# A nanobody against a Halobacteroidaceae phosphoesterase

The target is a phosphoesterase from Halobacteroidaceae.

Target sequence: MKLAIFSDSHGYGDRIKQVVESLSDIDYILYAGDVLKDLDAINVPKGVELVAVKGNCDYRTEYPEDRVINIDESKIFLTHGHKYNIKRGLDRLYYKARELDSNIVIFGHTHCRCAIEEDGILFFNPGSISIPRDGKKASYGLVEINNSIIKYKHIDFA

Starting nanobody, numbered sequentially along the chain: QVQLVESGGGLVQAGGSLRLSCAASGFTISGSNAYWYRQAPGKEREWVAAIFSSGGRTRYADSVKGRFTISRDNAKNTVYLQMNSLKPEDTAVYYCNVRRSLGGGEMEDYWGQGTQVTVSA

All structures and effects on binding described here come from computation, not from experiment.

## 1. Asn33Asp

Asn33Asp may render the binder far less potent than the starting design, according to the prediction. Asn33, in CDR1, rests against the target's Asp119 and Gly120. The variant has no reliable pose, so its contacts are unknown, although an acid beside Asp119 could be repelled. The starting sequence remains the working design.

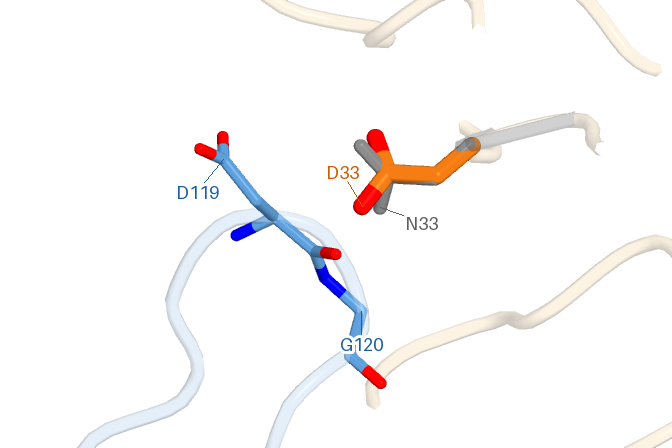
Asn33Asp overlaid on the earlier pose near Asp119 and Gly120, with the old side chain gray, the new one orange and target residues blue. Throughout, dashed lines are the polar contacts of just the one model drawn; only those that persist from model to model count as bonds in the text.

## 2. Met107Tyr

The Met107Tyr variant looks like a much worse binder in the model and is dropped. Met107, in CDR3, lies against the target's Glu117 and Ile150 and forms a main-chain hydrogen bond with Ile150. Tyrosine is stiffer and ends in a hydroxyl, but without a dependable pose it is unclear whether either property is responsible.

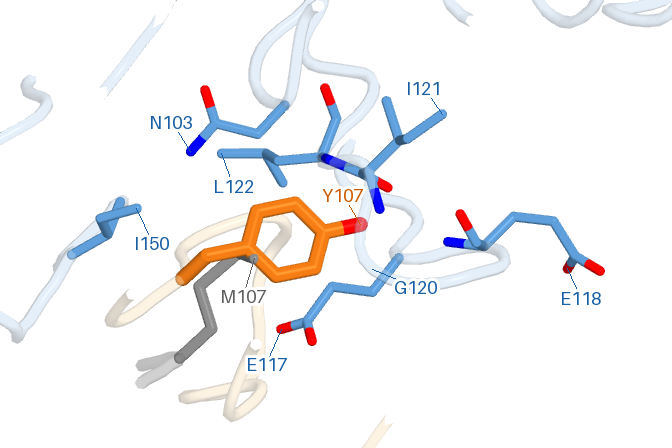
Met107Tyr on the earlier pose, near the target's Glu117, Leu122 and Ile150.

## 3. Tyr110Val

With Tyr110Val, predicted binding deteriorates sharply, and the edit is discarded. Tyr110 of CDR3 covers Ser148 in a target loop. The short, branched valine may be unable to replace that broad contact, though the variant cannot be placed with confidence.

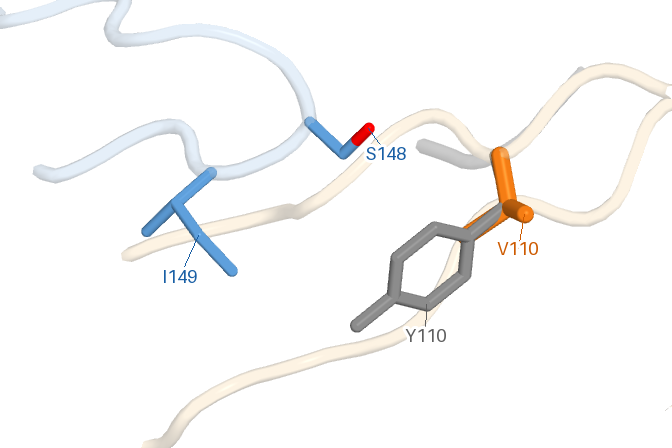
Tyr110Val on the earlier pose, beside the target's Ser148 and Ile149.

## 4. Phe52Asn + Arg99Tyr + Ser101Asp + Glu106Leu

For Phe52Asn + Arg99Tyr + Ser101Asp + Glu106Leu, the modelled interface binds far worse. In the working design, Phe52 of CDR2 leans on the target's Arg98 and Asp119. In CDR3, Arg99 hydrogen-bonds to the target's Gly120 backbone, Ser101 bonds to Glu117, and Glu106 pairs with Lys151. No trustworthy pose emerges, the blame cannot be divided, and none of the edits is kept.

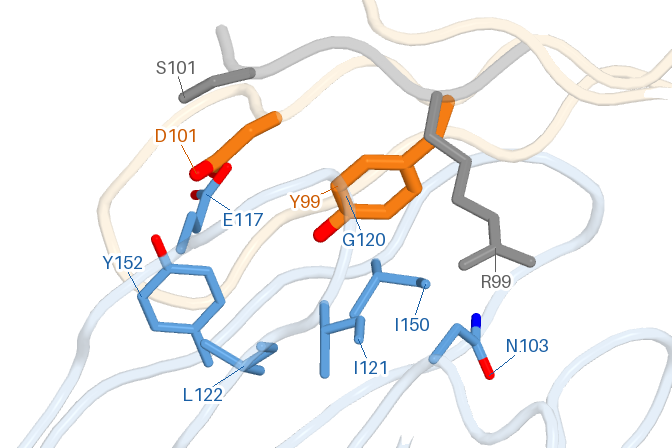
Arg99Tyr and Ser101Asp on the earlier pose, near the target's Glu117 and Gly120.

## 5. Arg59His + Glu108Asp + Asp109Leu + Tyr110Asp

When you put Arg59His + Glu108Asp + Asp109Leu + Tyr110Asp into the binder, predicted affinity falls steeply. Arg59 of CDR2 only grazes the target's Arg98. The other edits rewrite a CDR3 stretch that lies along the target's Ser148 and Ile149, where Asp109 bonds to Ser148 and Asn103. Disturbing this stretch may be costly, but the pose is too uncertain to say, and the set is dropped.

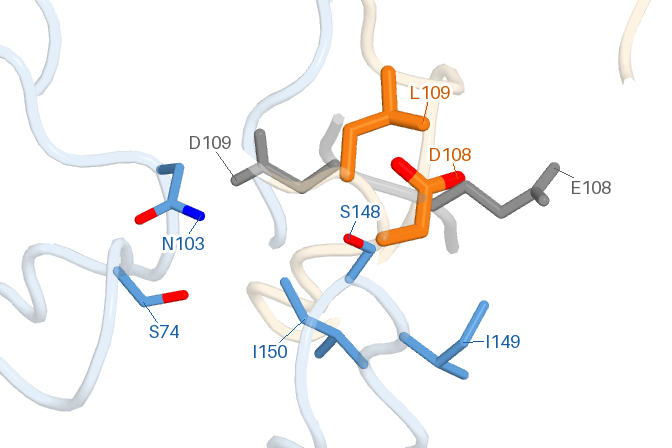
Asp109Leu and Glu108Asp on the earlier pose, near the target's Asn103, Ser148 and Ile149.

## 6. Asn33Arg + Gly105Phe + Met107Ala + Asp109Val

Asn33Arg + Gly105Phe + Met107Ala + Asp109Val is predicted to leave the binder far less potent. Gly105, Met107 and Asp109 pair their main chain with the target's Tyr152, Ile150 and Ser148, like an extra strand on a sheet. Replacing a flexible glycine could upset this pairing, but with no settled pose and Asn33 also changed, that is conjecture. The working design stays.

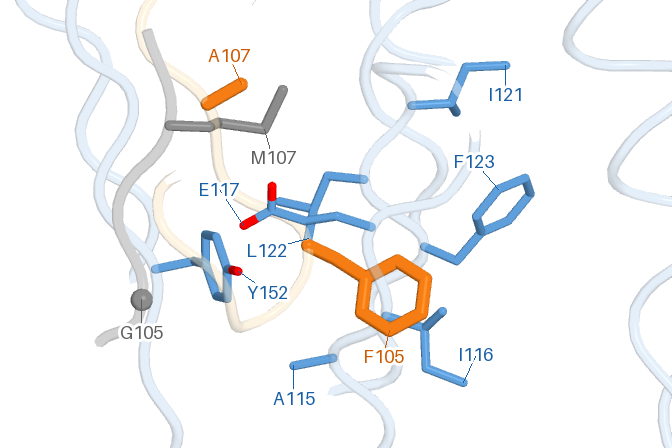
Gly105Phe and Met107Ala on the earlier pose, near the target's Glu117, Leu122 and Tyr152.

## 7. Met107Arg + Glu108Ala

The Met107Arg + Glu108Ala variant looks like a better binder in the model and becomes the working design. Arg107 preserves methionine's contacts with the target's Glu117 and Ile150 and adds hydrogen bonds to the Asn103 and Gly120 backbones. Ala108 largely gives up glutamate's packing against the target's Ile149.

Elsewhere, framework Tyr37 gains a hydrogen bond to the target's Asp101, while the binder's Ser101 releases Glu117 and Phe52 leaves Arg98. Both edits make the binder less negative, which may suit this acidic surface, but neither can be credited alone.

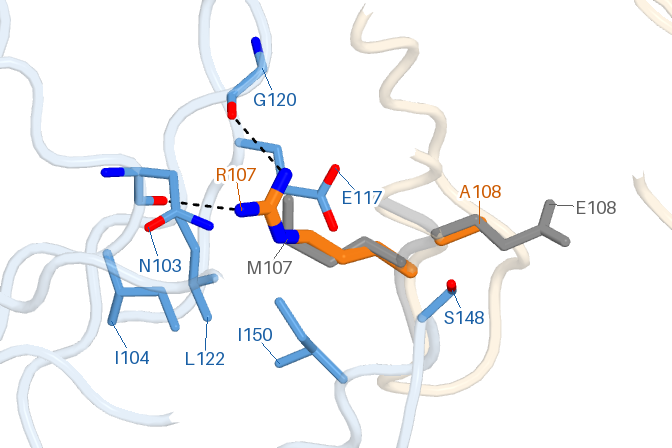
Met107Arg and Glu108Ala with the target's Asn103, Glu117, Gly120 and Ile150.

## 8. Asn33Asp + Tyr35Leu + Arg57Lys + Arg107Ser

With Asn33Asp + Tyr35Leu + Arg57Lys + Arg107Ser, computed binding deteriorates greatly, so the set is discarded. The first three positions surround the target's Asp119: Asn33 touches it, Tyr35 bonds to its backbone and Arg57 forms a salt bridge with it. Leucine lacks tyrosine's hydroxyl, and serine lacks the reach of Arg107. Either could matter, but no credible pose is available.

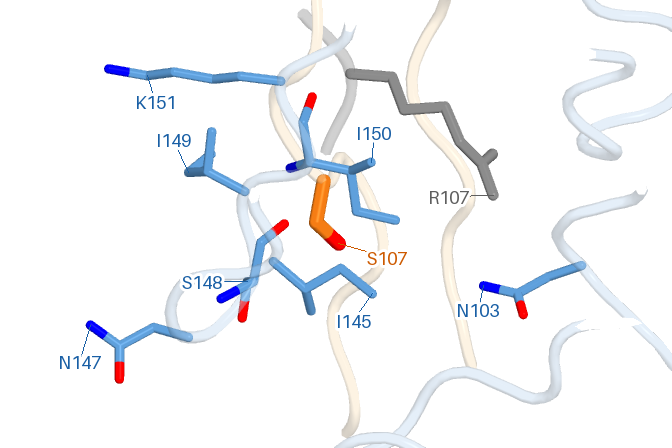
Arg107Ser on the earlier pose, near the target's Asn103 and Ile150.

## 9. Asn33Asp

For the Asn33Asp variant, the interface is now predicted to bind better, and the edit is carried forward. Asp33 still touches the target's Asp119 and Gly120 and adds a hydrogen bond to the Gly120 backbone, which may outweigh the nearby like charge. An unfavorable approach of the binder's Arg59 to the target's Arg98 disappears. So do the salt bridge from Glu106 to the target's Lys151 and the bond from Arg107 to its Asn103.

The same edit fared badly in variant 1, before Arg107 and Ala108 were present. Its effect evidently depends on the background.

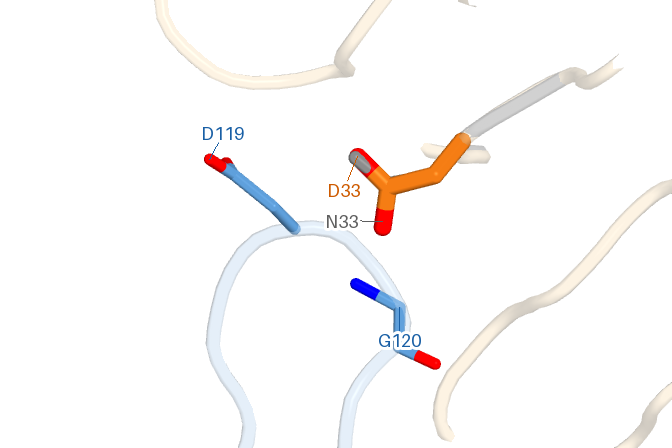
Asn33Asp beside the target's Asp119 and Gly120.

## 10. Arg107Lys

When you put Arg107Lys into the binder, expected affinity drops sharply, and arginine stays. Arg107 now forms a salt bridge with the target's Glu117, bonds to the Gly120 backbone and lies against Ile150 and Tyr152. Lysine keeps the charge but lacks the flat guanidinium group. Its pose is unresolved, though the result suggests that positive charge alone is insufficient.

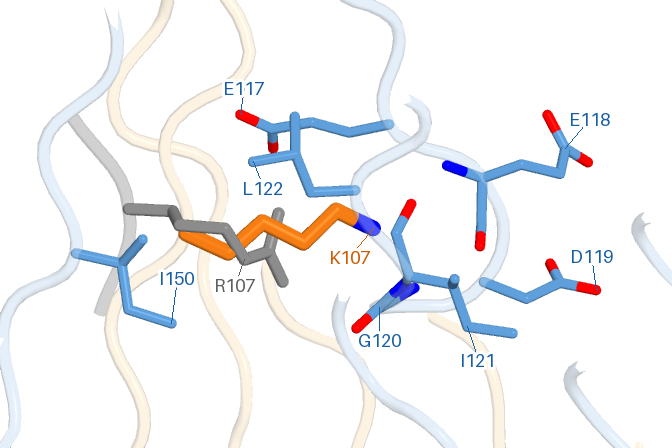
Arg107Lys on the earlier pose, near the target's Glu117, Gly120 and Ile150.

## 11. Asp109Asn

Asp109Asn may leave the binder about equally potent, by prediction, and is not adopted. Asn109 keeps the main-chain bond to the target's Ser148 and trades a hydrogen bond to Asn103 for one to the Glu73 backbone. Meanwhile, the binder's Arg107 loses its bond to Gly120, and its Arg59 again approaches the target's Arg98. The charge at 109 appears dispensable.

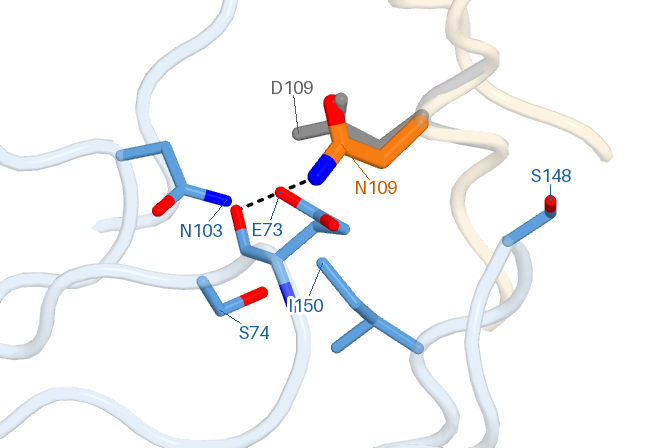
Asp109Asn with the target's Glu73, Asn103 and Ser148.

## 12. Ser32Gly + Ser54Lys + Glu106Ile + Asp109Asn

The Ser32Gly + Ser54Lys + Glu106Ile + Asp109Asn variant looks like a better binder in the calculation, and all four edits enter the working design. In CDR2, Ser54 only brushed the target's Asp119, whereas Lys54 reaches Glu118 and forms a salt bridge. Ile106 lies against the target's Lys151 as glutamate did, and position 32 makes no lasting contact in either form.

Asn109 again bonds to the target's Glu73, and Arg107 again releases Gly120. Since Asp109Asn alone changed little, the new salt bridge is a plausible source of the gain, although it is not isolated.

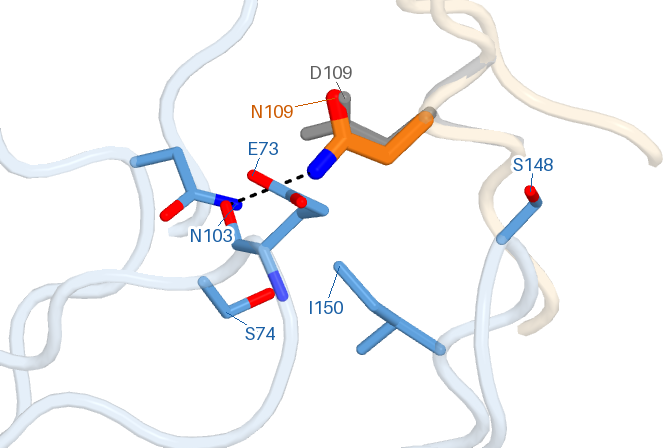
Asp109Asn among the target's Glu73, Asn103, Ser148 and Ile150.

## 13. Phe52Tyr + Arg107Asp

With Phe52Tyr + Arg107Asp, modelled binding deteriorates severely, and both edits are dropped. Tyr52 adds a hydroxyl to the ring that touches the target's Asp119, while Asp107 puts an acid where arginine paired with the target's Glu117. Repulsion is a reasonable suspect, but there is no reliable pose to confirm it.

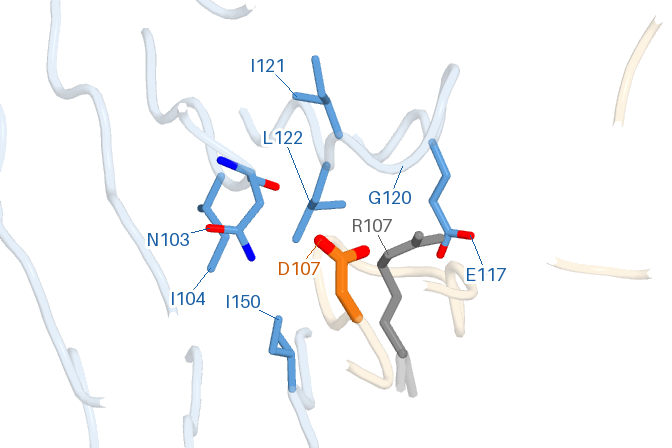
Arg107Asp on the earlier pose, near the target's Glu117 and Ile150.

## 14. Asp33Trp

For the Asp33Trp variant, the computed interface binds much worse, so aspartate stays. Tryptophan spreads over the target's Glu117, Asp119 and Gly120 but loses the hydrogen bond to Gly120. The binder's Lys54 also loses its salt bridge to Glu118. Arg107 gains contacts with the target's Asn103, Gly120 and Leu122, yet these apparently do not compensate.

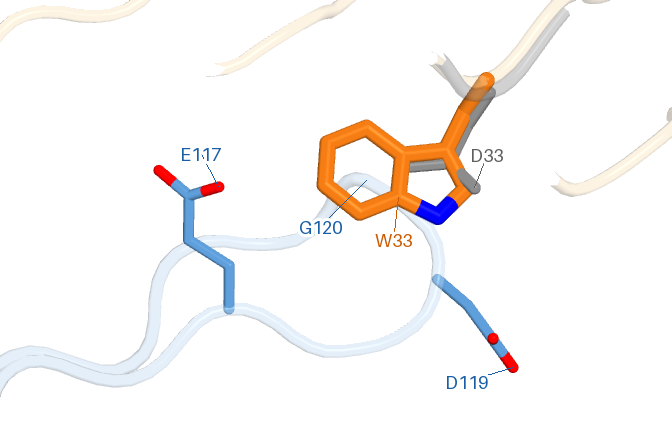
Asp33Trp against the target's Glu117, Asp119 and Gly120.

## 15. Arg107Met

When you put Arg107Met into the binder, predicted affinity holds, and the working design keeps arginine. Methionine gives up the salt bridge to the target's Glu117 but still packs against it and Tyr152, adds Gly120 and Leu122, and retains the main-chain bond to Ile150. Nonpolar packing seems able to replace the charge pair, a further caution against crediting arginine alone in variant 7.

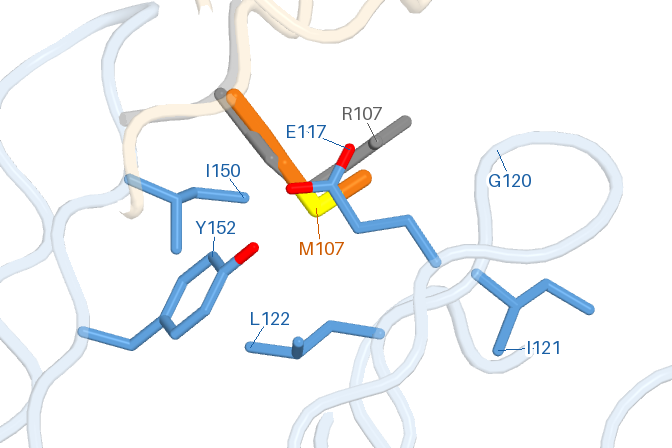
Arg107Met with the target's Glu117, Gly120, Leu122 and Tyr152.

## 16. Phe52Leu + Arg57Ser

Phe52Leu + Arg57Ser is expected to render the binder less potent and is not kept. Leu52 still touches the target's Asp119, but Ser57 makes no stable contact where arginine formed a salt bridge to that residue. The missing bridge is the likelier cause, although the smaller side chain at 52 may contribute.

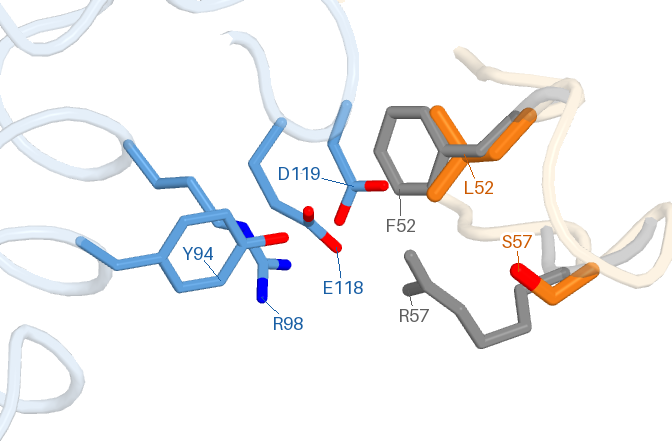
Phe52Leu and Arg57Ser near the target's Arg98, Glu118 and Asp119.

## 17. Asp33Leu + Asn109Glu

The Asp33Leu + Asn109Glu variant looks like a far worse binder in the model and is discarded. Leu33 keeps the packing on the target's Asp119 and Gly120 without the hydrogen bond. Glu109 holds on to the target's Ser148 but leaves Glu73 for Asn103 and Ile150. Among other shifts, the binder's Arg107 moves from Tyr152 toward Gly120, and Lys54 loses its bridge to Glu118. The parallel with Asp33Trp points toward position 33 without clearing Glu109.

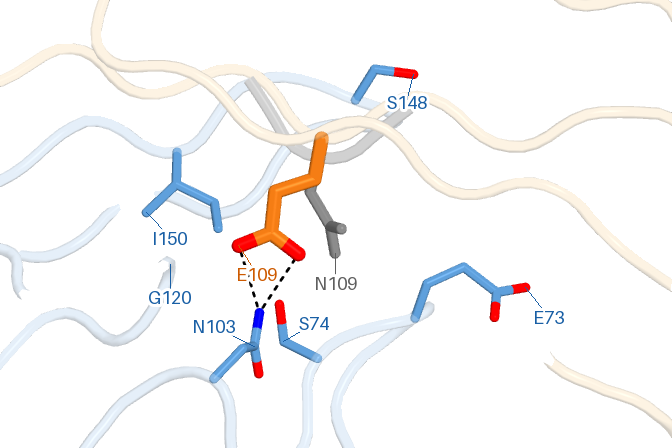
Asn109Glu with the target's Glu73, Asn103, Ser148 and Ile150.

## 18. Arg107Phe

With Arg107Phe, predicted binding persists essentially unchanged, and arginine is retained. The ring packs against the target's Glu117, Gly120, Leu122 and Ile150, and the main-chain bond survives. As with methionine, packing seems to offset the lost salt bridge. The contacts do not explain why tyrosine and lysine fared so poorly in earlier backgrounds.

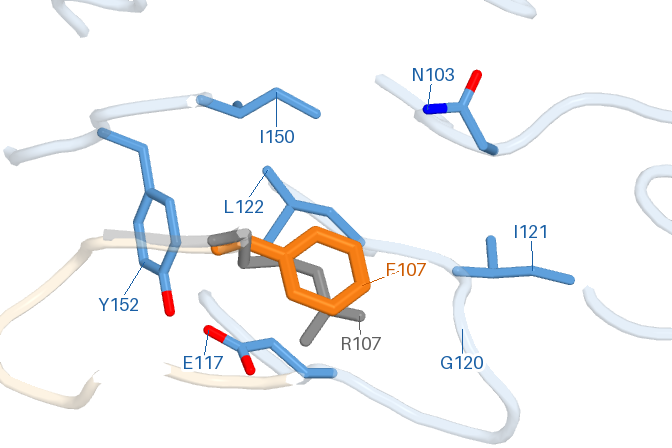
Arg107Phe with the target's Glu117, Gly120, Leu122 and Ile150.

## The final design

The best design overall is variant 12, which carries Ser32Gly + Asn33Asp + Ser54Lys + Glu106Ile + Met107Arg + Glu108Ala + Asp109Asn. It is predicted to bind far better than the start, with a confidently modelled interface.

Final sequence: QVQLVESGGGLVQAGGSLRLSCAASGFTISGGDAYWYRQAPGKEREWVAAIFSKGGRTRYADSVKGRFTISRDNAKNTVYLQMNSLKPEDTAVYYCNVRRSLGGGIRANYWGQGTQVTVSA

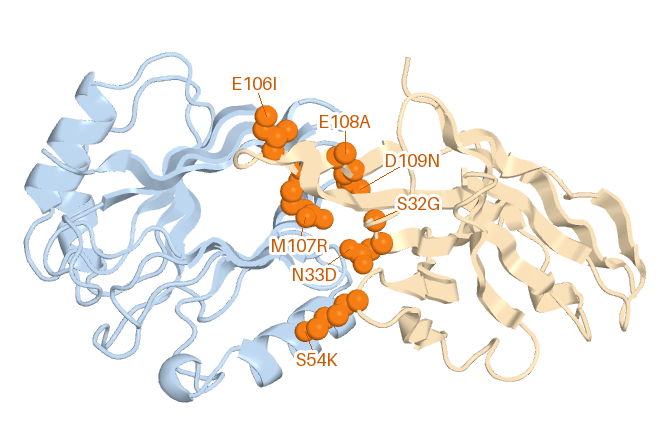
The final complex, with the target pale blue, the binder pale orange and side chains that differ from the start as orange spheres.

## What the predictions favor

The predictions favor a CDR3 that pairs Gly105 and positions 107 and 109 with the target's backbone at Tyr152, Ile150 and Ser148. Position 107 suits a large side chain against the target's Glu117, with arginine, methionine and phenylalanine about equal in the final background. Position 109 accepts asparagine or aspartate, and Tyr110 is best preserved.

The target's Glu118–Gly120 turn favors polar partners: Lys54 and Arg57 for its acids, and Asp33, Tyr35 and Arg99 for its backbone, with Phe52 packed alongside. Asp33 helps only in backgrounds that followed the edits at 107 and 108. The framework completes the interface, with Tyr37 at the target's Asp101, Trp47 at Arg98, and Arg45 and Trp111 at Glu73.

The predictions disfavor large nonpolar residues at 33, valine at 110, and lysine or tyrosine at 107 where tested. Short side chains at 57 or 107 are also suspect, though they appear only alongside other edits.